The target is ferredoxin, with this sequence: MKVTLIPERCIACGLCQTYSDLFDYHDNGIVKFYQDDQLLAKEVESQPEILEAIKNCPTRALLKD

The starting antibody Fv, numbered sequentially along each chain: VH: EVQLVESGGGLVQPGGSLRLSCAASGYISNLPWAHWVRQAPGKGLEWIGGINTEYGYTIFSPKFKGRFTISADTSKNTAYLQMNSLRAEDTAVYYCARQRLFTNFPYWGQGTLVTVSS VL: DIQMTQSPSSLSASVGDRVTITCRASSSVHSLFFHWYQQKPGKAPKLLIYSASTLQSGVPSRFSGSRSGTDFTLTISSLQPEDFATYYCQQLDTYPPLITFGQGTKVEIK

The predicted pose of the binder on its target:
């Protein structure tokens, strides 16, 4: 499963990390992947918590293929 | 220190239009989202909408979508609220705010008064 | 839509009193997005507590926040003269994004 971030849509709510440690935040609160400040797309195993984070993102700043 | 200054308030007739400005100064690179919140005399706070000032992406309360628009000019560190078809019930102090992670508002301007009256 | 109901709408208290203000959400709200503000007449709101219980920098320790179910509580342990103000709760509804404030609780001197 490929997860893609759309930082320009992110409202800096902090919700996605409550579901999965795949997600982290820059100092400005905008979403990034854990331990990677520049990557915008990542192949990961499909997991329920990642799917919930994507589903519940208020501005749909997280996508899956 | 982050400072926000609203301007453009005043007296306007019903049906009129007005553009408010929120000029930001200080270190704002960690605060990309700007918001507009209003307060009618003697009433509570009402969120209007917000904008990512770097990319122009907006969110709105359904109540104001269509009559009000939000824009930003990053070269001037300024966000704008365009208000159209104004009514008496739009009379309020209009605040701008900058948000931090968890969508809380640690920085507010002083507010600008808009009075809609014949 | 999540509606926030503050209680009481107003209260009168003396310096030194313990004051409790409640904000009830109409449905479940994530504590992360729940915040308290103080507003004095003629001034902008001031962030007091964020994420239900975390004290904003520079806010006196007599302020605290807590949650029980859909009830969020702001407590002032010993009211001071500068605490006479109106207090607002705030939350984020997550889809579509909608920021809402409670209607306010006015704290007046007795």

All structures and binding effects here are computed, not measured, and may be mistaken.

## Mutant 1

The starting antibody, the first template, receives threonine in place of both heavy-chain Tyr55, which rests on target Glu8, and light-chain Leu32, which lies against target Gly14. Computed binding goes down. Heavy-chain Thr55 still meets Glu8, but light-chain Thr32 only grazes target Cys13. Lost packing at Gly14 may be responsible, though this pair alone cannot show it.

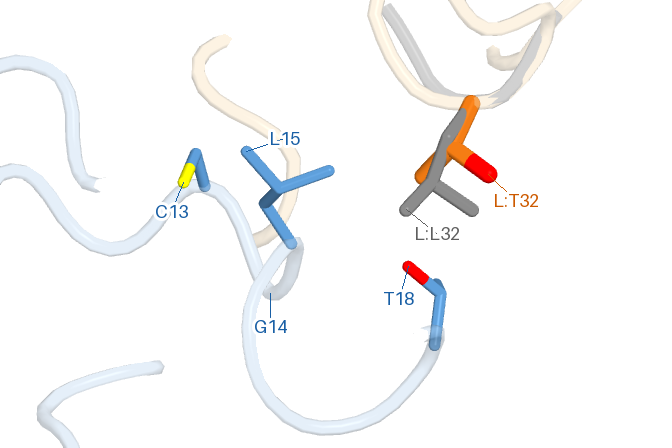
Threonine (orange) in place of light-chain Leu32 (gray), with target Cys13, Gly14, Leu15 and Thr18 (blue). Only one of the repeated predictions is pictured each time, with dashes for its possible hydrogen bonds; only those that persist from model to model count as bonds in the text.

## Mutant 2

Phenylalanine replaces heavy-chain Trp33, which covers target Cys10 and Ile11 and hydrogen-bonds to the Cys10 backbone. Glutamate replaces heavy-chain Phe102, which touches target Gly14 and makes a backbone hydrogen bond with Ala12. The mutant is predicted to bind more weakly. The new phenylalanine, lacking an indole NH, keeps only Ile11, and the glutamate's backbone bonds to target Cys13 instead. Either substitution could account for the loss.

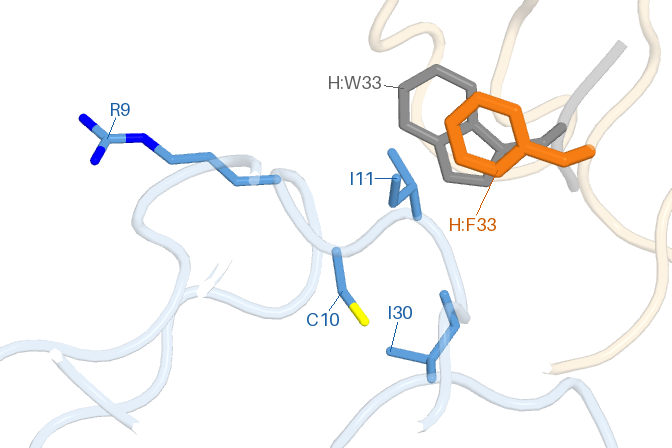
Phenylalanine in place of heavy-chain Trp33, with target Cys10 and Ile11.

## Mutant 3

Methionine stands in place of light-chain Leu32, the neighbor of target Gly14. Predicted binding is reduced. The longer side chain keeps Gly14 and also reaches target Leu15 and Thr18, so its contacts do not explain the result. Ordering a flexible methionine may cost more than the added packing returns.

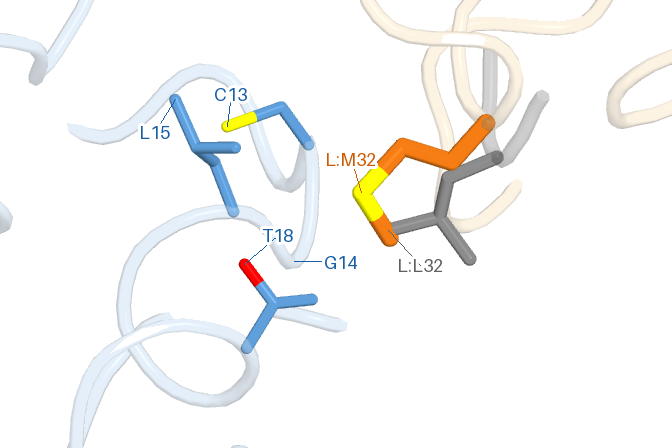
Methionine in place of light-chain Leu32, with target Gly14, Leu15 and Thr18.

## Mutant 4

Heavy-chain Leu101, in CDR-H3, sits against target Ala12, Tyr25 and Gly29. Valine in its place is predicted to be harmful. It retains Tyr25 and Gly29 but loses Ala12, suggesting that a shorter side chain underfills this patch.

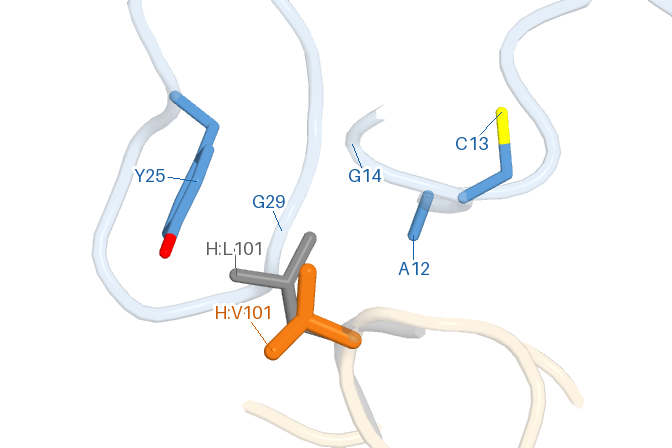
Valine in place of heavy-chain Leu101, with target Ala12, Tyr25 and Gly29.

## Mutant 5

Tyrosine takes the place of light-chain Phe33, a CDR-L1 residue touching target Cys13 and Leu15. This antibody is predicted to bind worse. The ring keeps the same partners, which leaves the loss unexplained, although the site may have little room for an added hydroxyl.

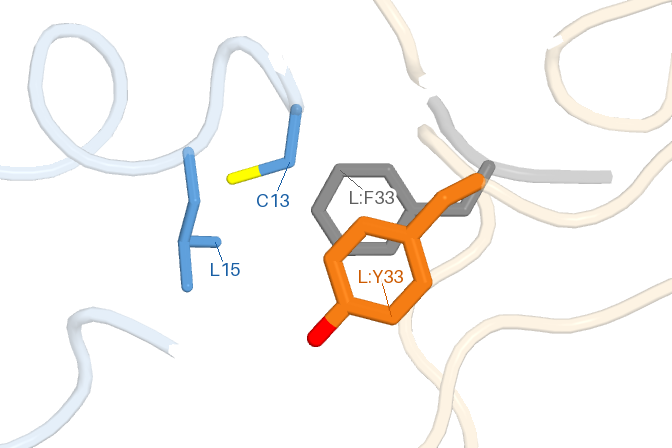
Tyrosine in place of light-chain Phe33, with target Cys13 and Leu15.

## Mutant 6

Threonine in place of heavy-chain Tyr55, beside target Glu8, now appears alone. Predicted binding is essentially unchanged, and the template keeps tyrosine. Threonine preserves the Glu8 contact, so the ring seems dispensable. This points to light-chain Thr32 as the likelier liability in mutant 1.

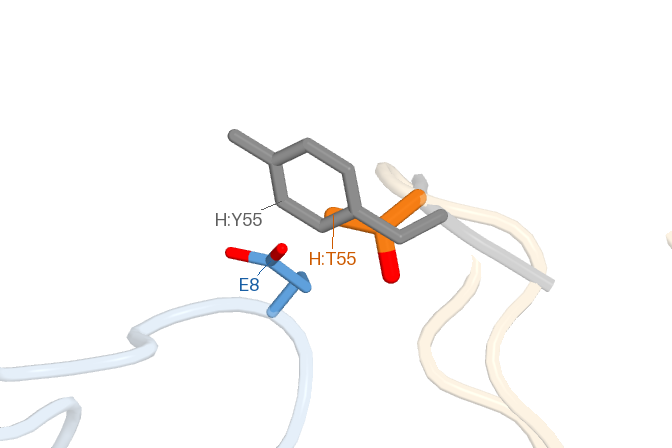
Threonine in place of heavy-chain Tyr55, with target Glu8.

## Mutant 7

Serine replaces light-chain Pro97, which lies against target Pro58 and Thr59 from CDR-L3. Computed binding drops. Serine makes no lasting contact, and heavy-chain Leu101 also loses target Ala12 and Gly29. The rigid proline ring probably supplies both packing and a loop shape that helps seat the antibody.

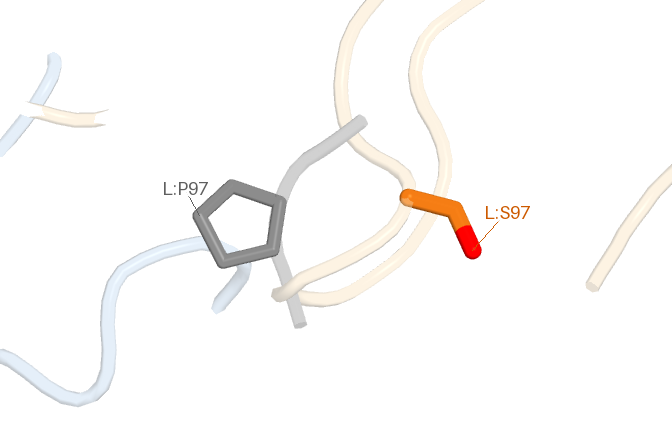
Serine in place of light-chain Pro97, with the old binder overlaid on the new pose and no target residue near enough to draw.

## Mutant 8

Light-chain Tyr95 leans on target Arg60 and hydrogen-bonds to it. With glycine in its place, computed binding stays about level, and the template is retained. Glycine has no stable target contact, but heavy-chain Phe102 gains a backbone hydrogen bond with target Cys13. Either the Arg60 interaction contributes little or gains elsewhere offset its loss.

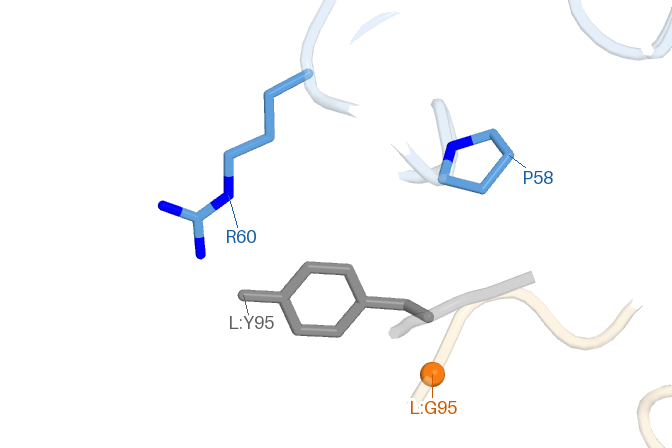
Glycine in place of light-chain Tyr95, with target Pro58 and Arg60.

## Mutant 9

Phenylalanine goes in place of heavy-chain Leu101, which contacts target Ala12, Tyr25 and Gly29. The mutant is predicted to bind more tightly and becomes the template. The ring keeps those partners and adds target Cys13 and Gly14. Taken with the valine result, this suggests that a larger nonpolar side chain fills the patch better, perhaps because the target's glycines leave backbone open to a flat ring.

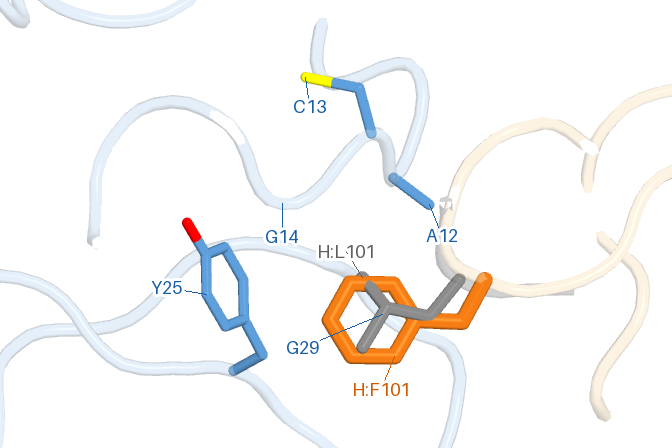
Phenylalanine in place of heavy-chain Leu101, with target Ala12, Cys13, Gly14, Tyr25 and Gly29.

## Mutant 10

Lysine replaces heavy-chain Tyr55, next to target Glu8, and valine replaces light-chain Leu32, which now only brushes target Thr18. Predicted binding is sharply reduced. The complex cannot be modelled reliably, so there are no contacts to interpret. Lysine might be expected to pair with Glu8, but no such benefit is evident, and neither substitution can be singled out.

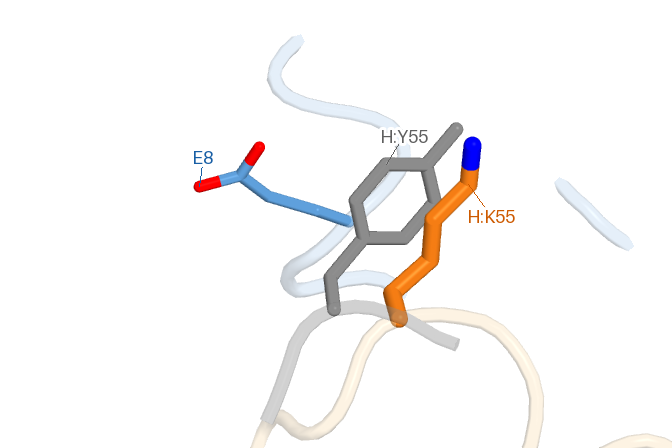
Lysine in place of heavy-chain Tyr55, with target Glu8.

## Mutant 11

The light chain receives asparagine in place of His30, which touches target Thr18, and phenylalanine in place of Ile99, which has no persistent target contact. Computed binding goes up, and both substitutions enter the template. Light-chain Phe99 reaches target Ile11, while light-chain Asn30 just skims target Leu15. New hydrophobic packing on Ile11 is a plausible cause, but the substitutions are not tested separately.

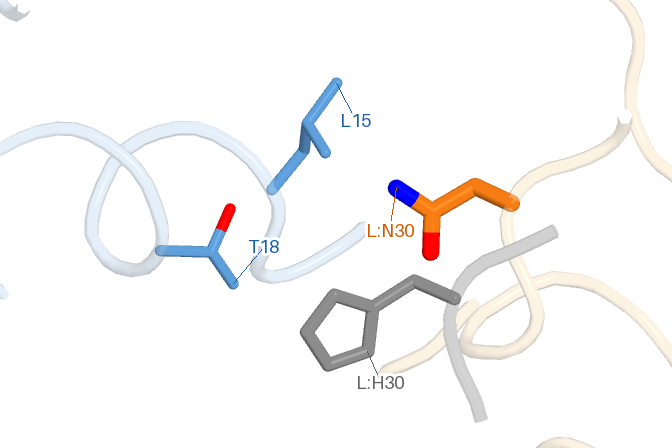
Asparagine in place of light-chain His30, with target Leu15 and Thr18.

## Mutant 12

Asparagine stands in place of light-chain Phe33, whose ring meets target Cys13 and Leu15. The substitution is predicted to be helpful and joins the template. Asparagine stays against Cys13 and hydrogen-bonds to its backbone. Nearby, light-chain Asn30, Leu92 and Leu98 settle onto target Leu15, Cys13 and Pro58, respectively. Removing the bulky ring may let these surfaces fit more closely, so the gain need not come from the hydrogen bond.

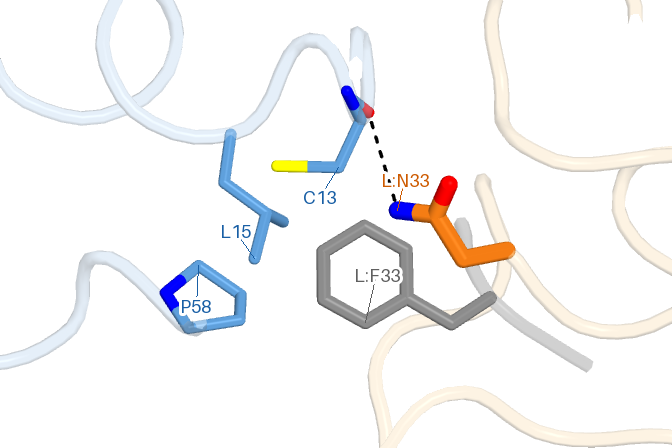
Asparagine in place of light-chain Phe33, with target Cys13, Leu15 and Pro58.

## Mutant 13

Heavy-chain Ile59, in CDR-H2, now makes only glancing contact with target Ile11. Leucine in its place is predicted to be harmless, but offers no clear gain and is not kept. It rests on target Thr59 instead, apparently trading one minor contact for another.

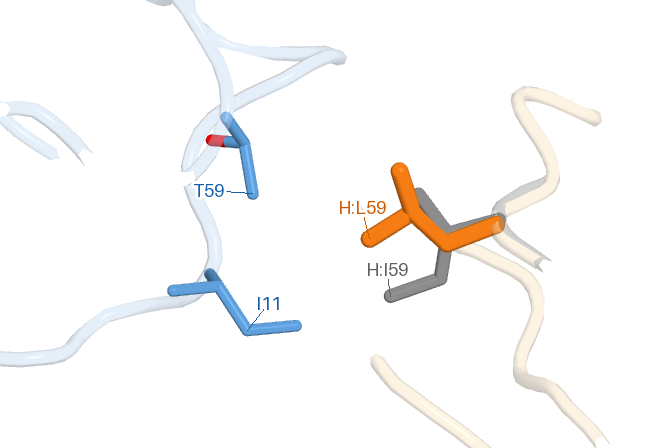
Leucine in place of heavy-chain Ile59, with target Ile11 and Thr59.

## Mutant 14

Leucine replaces light-chain Asn33, which is hydrogen-bonded to the backbone of target Cys13. Predicted binding is about the same, and asparagine stays in the template. Leucine touches target Cys13 and Leu15, but its side chain cannot form the bond. Since the residues are similar in size, fit may matter more here than polarity, or nonpolar packing may make up for the bond.

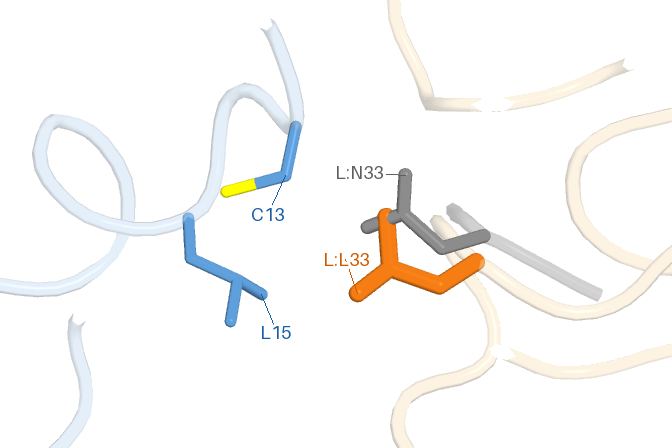
Leucine in place of light-chain Asn33, with target Cys13 and Leu15.

## Mutant 15

The heavy chain takes arginine in place of Trp33, the partner of target Cys10 and Ile11, and tyrosine in place of Glu54, which has no regular target contact. Computed binding falls steeply, and no dependable bound structure emerges. Exchanging the indole for a flexible, charged group beside Ile11 is a likely cause. Mutant 2 is consistent with a need for tryptophan, though neither mutant isolates it.

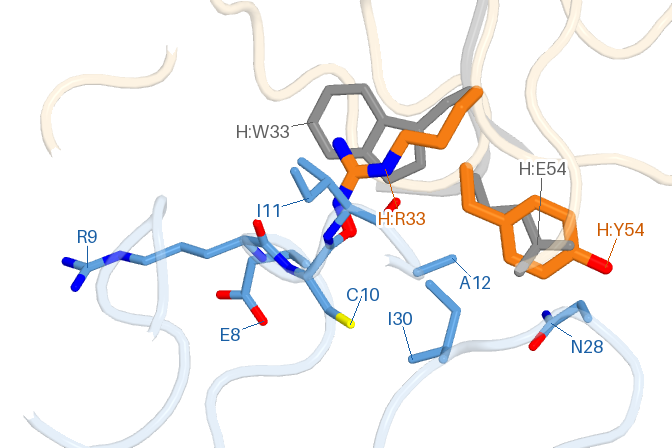
Arginine and tyrosine in place of heavy-chain Trp33 and Glu54, with target Glu8, Cys10, Ile11 and Asn28.

## Mutant 16

Tyrosine goes in place of light-chain Asn33, which lies against target Cys13 and bonds to its backbone. The mutant is predicted to bind worse and is set aside. Tyrosine touches Cys13 without the hydrogen bond, while light-chain Asn30 loses target Leu15 and light-chain Leu92 loses Cys13. A large ring probably holds these neighbors away from the target.

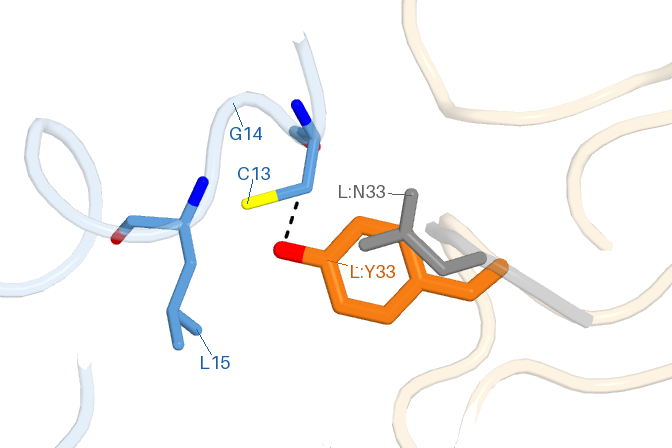
Tyrosine in place of light-chain Asn33, with target Cys13, Gly14 and Leu15.

## The resulting antibody

The best design is mutant 12, which carries heavy-chain Phe101 and light-chain Asn30, Asn33 and Phe99. It is predicted to bind far more tightly than the starting antibody.

Its sequence: VH: EVQLVESGGGLVQPGGSLRLSCAASGYISNLPWAHWVRQAPGKGLEWIGGINTEYGYTIFSPKFKGRFTISADTSKNTAYLQMNSLRAEDTAVYYCARQRFFTNFPYWGQGTLVTVSS VL: DIQMTQSPSSLSASVGDRVTITCRASSSVNSLNFHWYQQKPGKAPKLLIYSASTLQSGVPSRFSGSRSGTDFTLTISSLQPEDFATYYCQQLDTYPPLFTFGQGTKVEIK

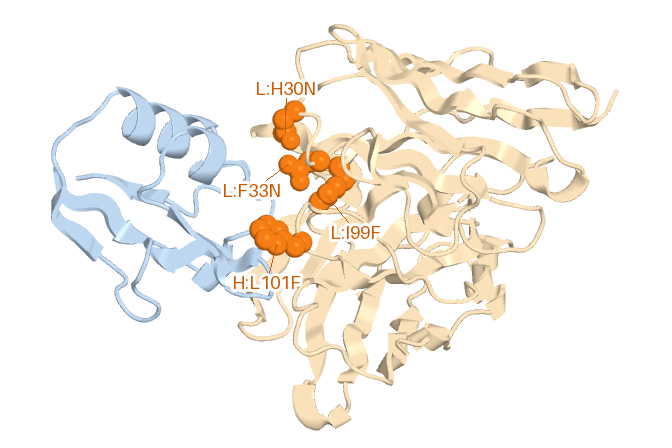
The final complex, with ferredoxin pale blue, the antibody pale orange and the substituted side chains as orange spheres.

The predictions favor a binder that encloses the target loop from Cys10 to Leu15, combining hydrogen bonds to its backbone with close packing. Heavy-chain Trp33, Gln99 and the Phe102 backbone supply those bonds, together with light-chain Asn33. Heavy-chain position 101 does best with a large nonpolar ring spanning target Ala12, Gly14, Tyr25 and Gly29, whereas light-chain position 33 prefers a medium-sized asparagine or leucine. Light-chain Phe99, on target Ile11, and light-chain Asn30, by target Leu15, are favored as a pair.

The predictions also favor keeping light-chain Pro97 and Leu32 and, less certainly, heavy-chain Trp33. Heavy-chain positions 55 and 59 and light-chain position 95 tolerate the single substitutions tried. The changes to avoid are a shortened side chain at heavy-chain 101, an aromatic ring at light-chain 33, and methionine at light-chain 32, which touches more of the target yet lowers predicted binding.